# A nanobody against the helical face of RraB

A tryptophan sits partway along a helix of the ribonuclease E inhibitor RraB from Agrobacterium vitis, with a glutamate one turn before it and a lysine further along. Our binder is a nanobody modelled against this face. All structures and outcomes here are computational predictions, and none has been checked by experiment.

Target sequence: MPSLFSAVGNKTIEERTAMAEDYHARLEENAWVLADMKANGVDLSKERIIDFAHVFNNKAAAQSFVDAVVARGLVAEFDLKDSGEYDVIVSLRLKPNLNEITVHESDLGKLARSFHGHADGWGFINDDNVGSH

Starting nanobody: EVKLVESGGGLVQPGGSLRLSCAASGSILSFFMVGWYRQTPGKQRDLVADILPGDSTIYGDSVKGRFTISRDNTKNTVYLQMNSLKPEDTAVYYCYGLDEGLEFYWGQGTQVTVSS

Predicted starting complex, target first:
Amino acid sequence: MPSLFSAVGNKTIEERTAMAEDYHARLEENAWVLADMKANGVDLSKERIIDFAHVFNNKAAAQSFVDAVVARGLVAEFDLKDSGEYDVIVSLRLKPNLNEITVHESDLGKLARSFHGHADGWGFINDDNVGSH
Amino acid sequence: EVKLVESGGGLVQPGGSLRLSCAASGSILSFFMVGWYRQTPGKQRDLVADILPGDSTIYGDSVKGRFTISRDNTKNTVYLQMNSLKPEDTAVYYCYGLDEGLEFYWGQGTQVTVSS
């Protein structure tokens, strides 16, 4: 039973205010998200491809962010939203550990803000039961 | 199997003060985060305040400057000092703890009513 869980852009995360500028606020929010995942049976000890989303108003800004991410040795890809905004998804393989997720979210969010973008959440596909049919 | 029990709720006039207590049946040092949320009928649950590692504190915007969270580790108790209370502070206040294994522990809730 595949579960498509995504913390990207959910209303609960967006209603908590201080995005990537307040590390402790992000840490608190991410703790709630991870605890909810665990309560719903997600195995947090398993390495996942964790996607960190970022939104930009124009392609040049998004491309500058991609270039900076790639220069750091990370993988990024464009995604164009129906709204006409540009998403850049940065993906890392790691265990969904609270401190590591929050550090990466904060660092990438700060980088995105330097190009006038902003962090738009993170998530991964829960594939614990994929192919069990 | 830590239990959390709130006390100190009640009826108070606007501008008044209350102090909520949350007694734990075990060590609160086993919690990664401890704090308070509140539930107003018909509204989403609000963060009131919590204590994070390194004794960092976070307050909800609507209570900042009026409420103070603290803890006494020797009594395994978390406190919420609520000053300058307003009618919009009327809610059920829940104590919570989140352990390092990401398990939540909730109290039963205590009613706070601010009304003339």

Numbering runs sequentially along each chain and follows no antibody scheme. Initially, the nanobody's CDR2 loop covers target His24 to Glu28, CDR1 reaches target Leu98, and CDR3 runs from target Ala31 to Lys38. Each variant is made from the working design, the best so far, and compared with it.

## Variant 1

Swapping Leu52 to Tyr and Tyr96 to Ser is strongly disfavored by the calculation. Leu52 lies against target His24, Leu27 and Glu28, and Tyr96 against target Trp32. No reliable pose emerges, so crowding at one site and lost aromatic packing at the other are only guesses.

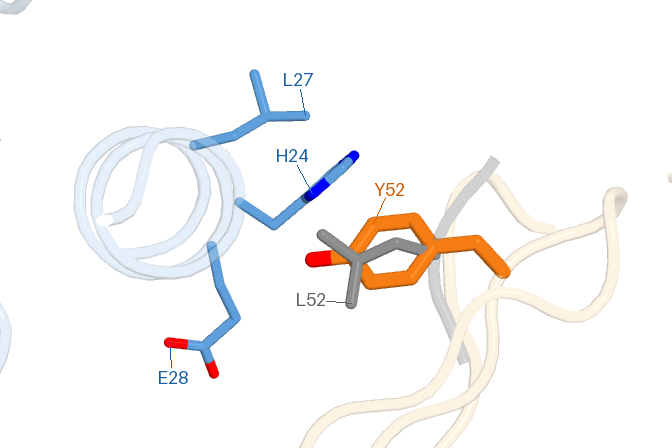
Leu52 to Tyr, laid onto the earlier pose by target His24, Leu27 and Glu28, with the old side chain gray, the new one orange and target residues blue. Only one of the repeated predictions is pictured each time, with dashes for its possible hydrogen bonds; the text counts only contacts that most of the models share.

## Variant 2

With Ile58 to Glu, Gly101 to Glu and Glu103 to Trp, the design ranks far lower and has no dependable placement. Glu58 would put an acid beside target Glu28, and Trp103 cannot keep the salt bridge to target Lys38. Either could hurt.

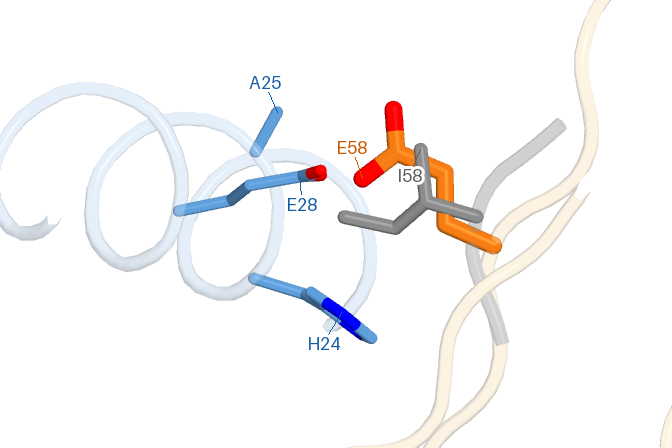
Ile58 to Glu, with target His24, Ala25 and Glu28.

## Variant 3

Met33 to Ile, Gly101 to Asp and Leu102 to Val together rank much lower. The original residues meet target Glu28 and Ala31, Lys38, and Leu34 and Ala35, respectively. The new pose is too uncertain to show what goes wrong.

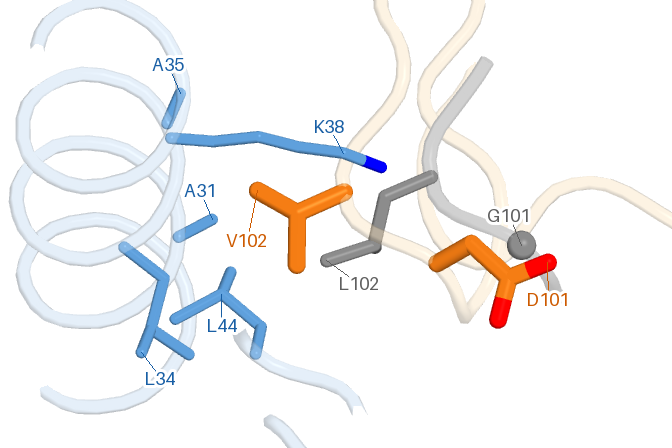
Leu102 to Val and Gly101 to Asp, with target Ala31, Leu34, Ala35, Lys38 and Leu44.

## Variant 4

Next come Asp50 to Trp, Ser56 to Ala and Leu102 to Phe, which are heavily disfavored. Although Asp50 sits near the like charge of target Glu28, replacing it this way adds considerable bulk, and Ala56 lacks the hydroxyl that can hydrogen-bond to target His24. Without a trustworthy pose, the cause stays open.

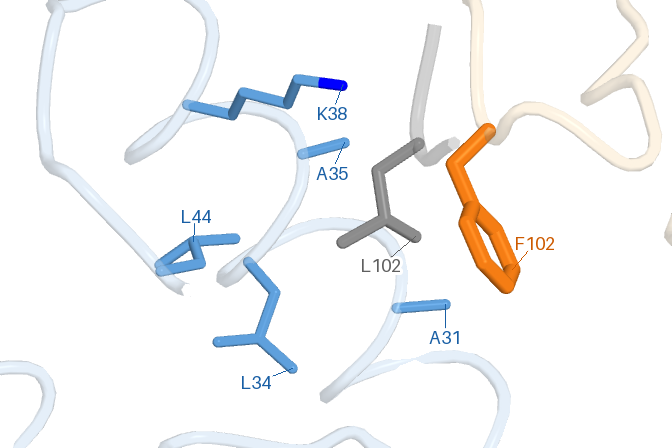
Leu102 to Phe, laid onto the earlier pose by target Ala31, Leu34, Ala35, Lys38 and Leu44.

## Variant 5

Leu52 to Ser, Glu103 to Leu and Phe104 to Tyr rank far lower, with no settled pose. Serine offers target Leu27 little to pack against, leucine cannot pair with target Lys38, and tyrosine adds a hydroxyl near target Trp32. Any of these might contribute.

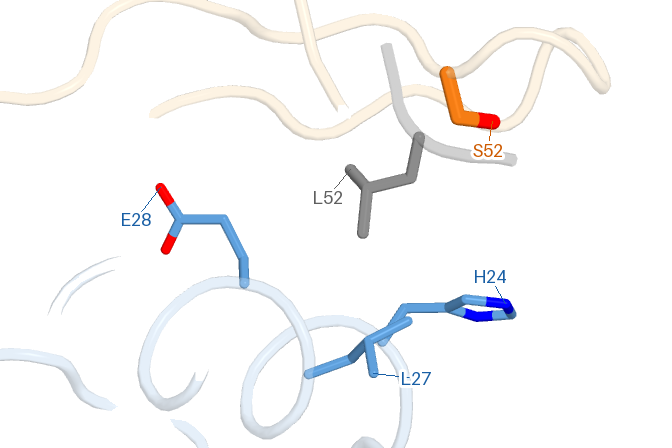
Leu52 to Ser, laid onto the earlier pose by target His24, Leu27 and Glu28.

## Variant 6

Leu52 to Ile, Ile58 to Lys and Leu102 to Val are favored by the calculation, and this becomes the working design. Lys58 forms a salt bridge with target Glu28, where isoleucine only packed. Ile52 trades target Glu28 for Tyr23 while keeping His24 and Leu27, and Val102 adds target Ala31 to Leu34 and Ala35. Nearby, the binder's Asp50 gains a hydrogen bond to His24. Charge pairing is an attractive explanation, but the swaps cannot be separated.

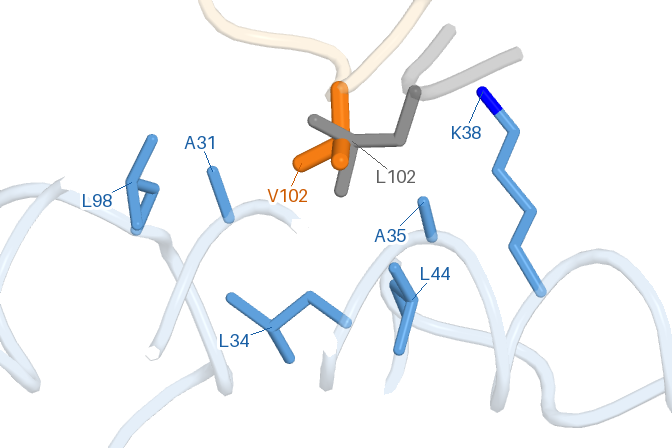
Leu102 to Val, with target Ala31, Leu34, Ala35, Lys38, Leu44 and Leu98.

## Variant 7

Changing Pro53 to Ile, Ser56 to Thr and Leu98 to Tyr drops the ranking sharply and leaves the pose unresolved. Pro53 has no steady contact but may shape CDR2, where Ser56 bonds to target His24. The binder's Leu98 only grazes target Ala31 and Leu98, though a tyrosine might still be too large.

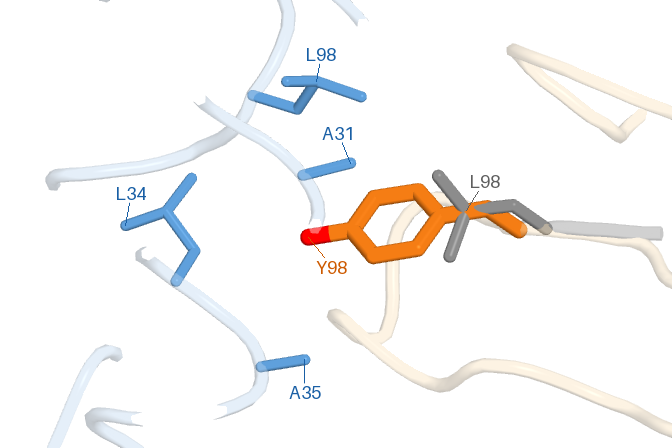
Binder Leu98 to Tyr, with target Ala31, Leu34, Ala35 and Leu98.

## Variant 8

Ser56 to Gly, Thr57 to Ser and Phe104 to Leu are strongly disfavored. Thr57 scarcely meets the target, but the other swaps remove a hydroxyl near target His24 and a ring resting on target Ala31, Trp32 and Ala35. Those losses are plausible causes, with no reliable pose to confirm them.

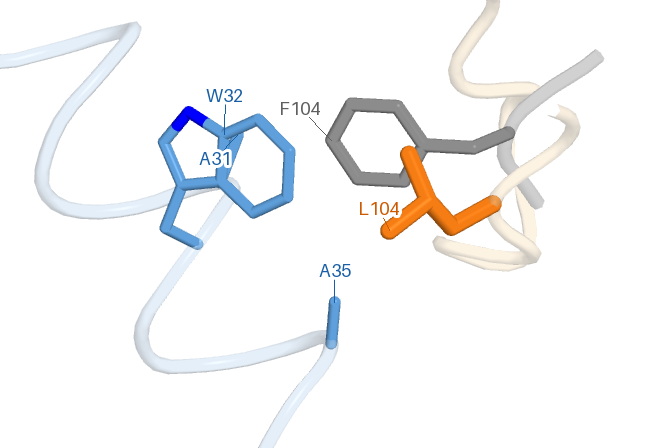
Phe104 to Leu, with target Ala31, Trp32 and Ala35.

## Variant 9

Phe32 to Asn, Gly54 to Ser and Glu103 to Asp leave the ranking essentially unchanged, and are not carried forward. Asn32 keeps target Leu98 but loses Leu27 and Asn99, while position 54 still makes no steady contact. Asp103 preserves the salt bridge to target Lys38, suggesting that a shorter acid suffices.

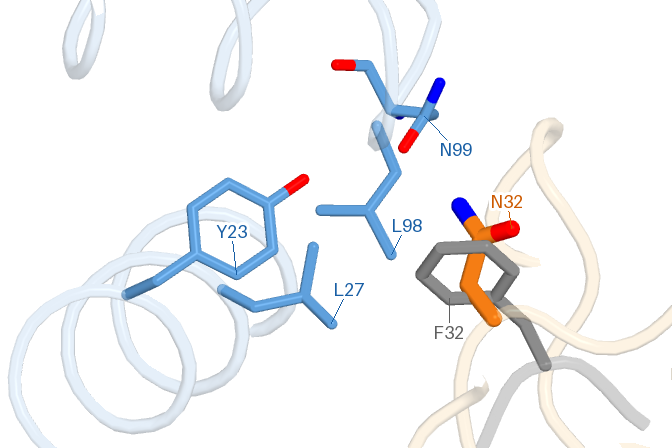
Phe32 to Asn, with target Tyr23, Leu27, Leu98 and Asn99.

## Variant 10

With Phe32 to Leu and Glu100 to Asn, the design ranks far higher, and both swaps are kept. Leu32 touches target Leu27, Leu98 and Asn99, just as phenylalanine did. The binder's Glu100 had no steady partner, whereas Asn100 packs on target Asn97 and hydrogen-bonds to target Glu100 and the backbone of Leu98 and Asn99. Its own backbone also pairs with that of target Leu98. Replacing an acid near an acid with a small amide probably drives the gain, although that swap is not tested alone.

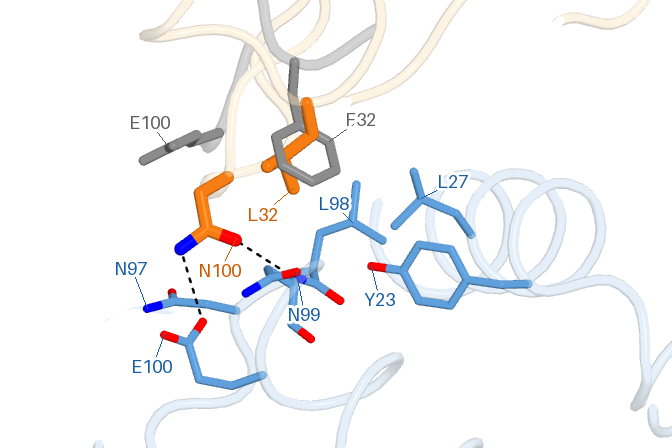
Binder Phe32 to Leu and Glu100 to Asn, with target Tyr23, Leu27, Asn97, Leu98, Asn99 and Glu100.

## Variant 11

The calculation strongly disfavors Leu32 to Glu with Asn100 to Thr. Thr100 merely brushes target Asn97 and Leu98, and the asparagine's hydrogen bonds disappear. Glu32 loses target Leu27 and brings a charge against target Leu98. Both changes could matter.

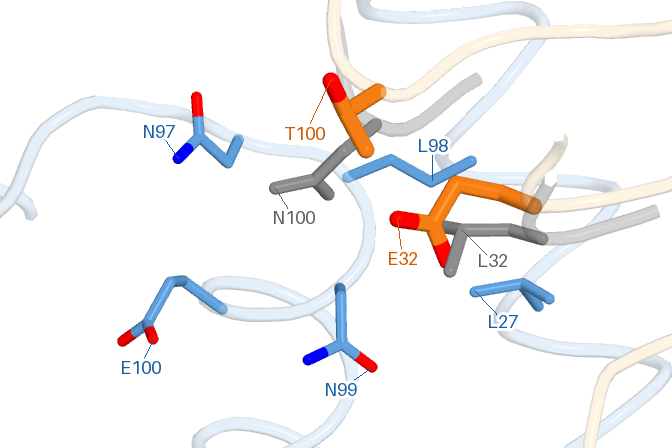
Asn100 to Thr and Leu32 to Glu, with target Leu27, Asn97, Leu98, Asn99 and Glu100.

## Variant 12

Met33 to Lys, Asn100 to Val and Gly101 to Glu rank much lower, without a credible pose. Lysine could pair with target Glu28, but would also put charge beside target Leu27. Valine has no amide to offer the target backbone.

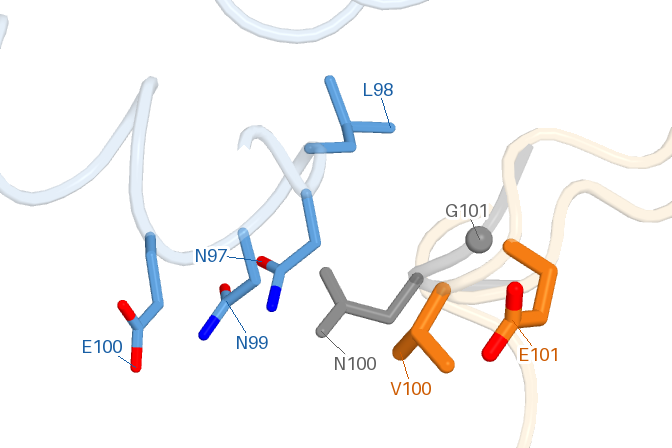
Asn100 to Val and Gly101 to Glu, with target Asn97, Leu98, Asn99 and Glu100.

## Variant 13

Met33 to Ile with Glu103 to Asp ranks higher and becomes the working design. Ile33 still packs on target Leu27 and Glu28, and Asp103 still pairs with target Lys38. Elsewhere, Asn100 shifts a hydrogen bond from target Glu100 to Asn97, Ser56 packs on target His24, and Leu32 leaves target Leu27. These small rearrangements do not clearly explain the gain.

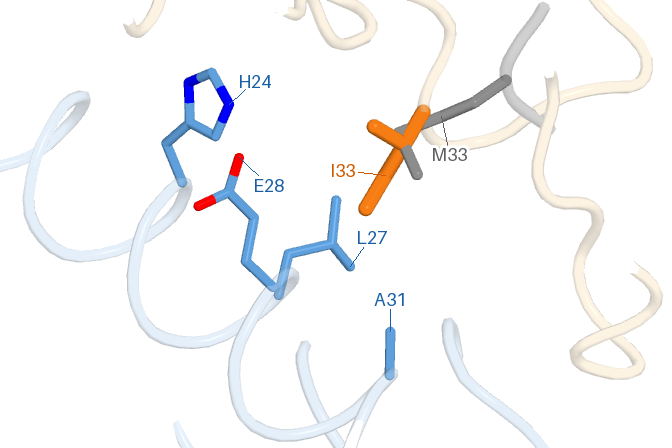
Met33 to Ile, with target His24, Leu27, Glu28 and Ala31.

## Variant 14

Lys58 to Arg and Asp103 to Asn are heavily disfavored. Arg58 keeps the salt bridge to target Glu28 but no longer packs against it, and Ser56 loses target His24. Asn103 offers target Lys38 only a neutral hydrogen bond. Either the lost charge pair or the disturbed CDR2 could be responsible.

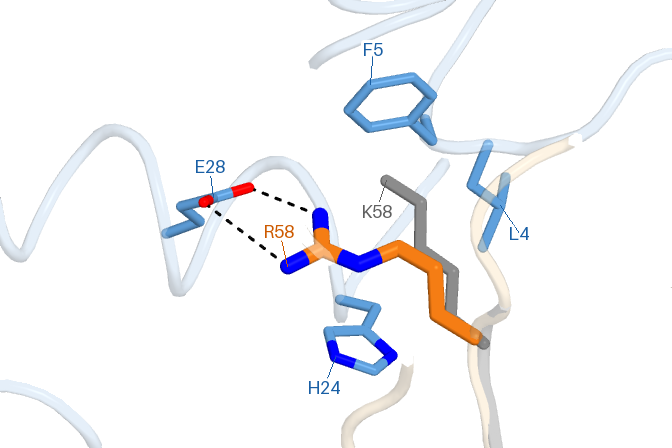
Lys58 to Arg, with the old binder laid onto the new pose by target Leu4, Phe5, His24 and Glu28.

## Variant 15

After Ile33 to Arg, Ile52 to Val and Asn100 to Leu, the ranking falls steeply and the placement is unreliable. Both isoleucines cover target Leu27, which would now face a charged residue and a shorter one. Leucine resembles asparagine in shape, but its side chain cannot hydrogen-bond.

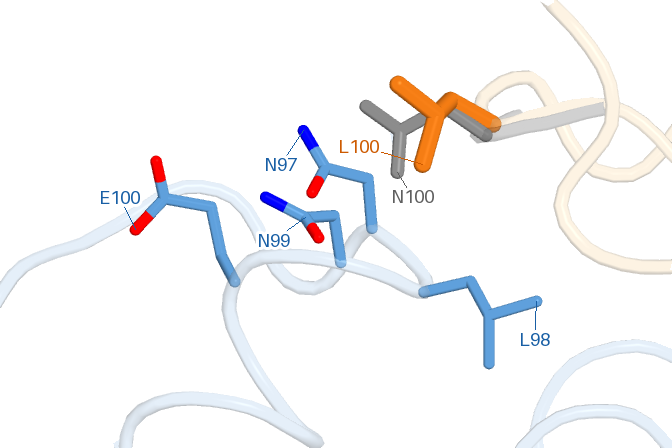
Asn100 to Leu, laid onto the earlier pose by target Asn97, Leu98, Asn99 and Glu100.

## Variant 16

Phe31 to Leu, Leu98 to Val and Gly101 to Asp are favored, and all are retained. Position 31 makes no steady contact either way, and Val98 only skims target Ala31 and Leu98, having given up packing on the latter. Asp101 keeps the backbone hydrogen bond to target Lys38, and Val102 regains target Ala31. The added acid may suit Lys38, but it forms no salt bridge, so the contacts leave the gain largely unexplained.

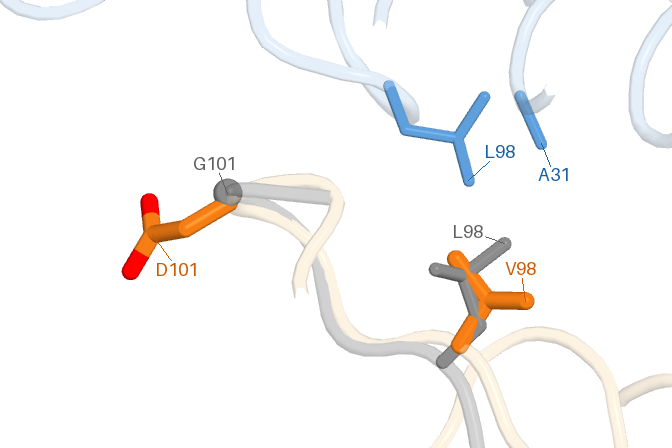
Binder Leu98 to Val and Gly101 to Asp, with target Ala31 and Leu98.

## The resulting design

Variant 16 is the best overall, ranking far above the start with a confidently predicted interface.

Final nanobody: EVKLVESGGGLVQPGGSLRLSCAASGSILSLLIVGWYRQTPGKQRDLVADIIPGDSTKYGDSVKGRFTISRDNTKNTVYLQMNSLKPEDTAVYYCYGVDNDVDFYWGQGTQVTVSS

It contains all the swaps from variant 3, which were strongly disfavored in the starting background, so a swap's value evidently depends on its company.

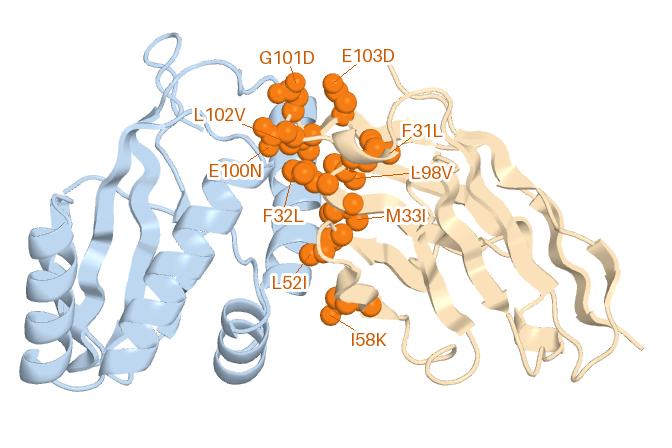
The final complex, with the target pale blue, the binder pale orange and side chains that differ from the start as orange spheres.

## What this target wants

The predictions favor aliphatic side chains at binder positions 33 and 52 over target Leu27, Leu32 against target Leu98, and Val102 over target Ala31, Leu34 and Ala35. Phe104 stays against target Trp32.

Around this packing, they favor specific polar partners. Asn100 bonds to the backbone of target Leu98 and Asn99, Ser56 bonds to target His24, and an acid at 103 pairs with target Lys38. Lys58 suits the acidic end of the site, finally bridging to target Asp22 while lying against Glu28.

The calculations discourage losing the amide at 100, the serine at 56 or the charge at 103, placing basic residues at 33, and introducing large aromatics at 50, 52, 98 or 102. Each warning comes from combined swaps, so none is established for a single position.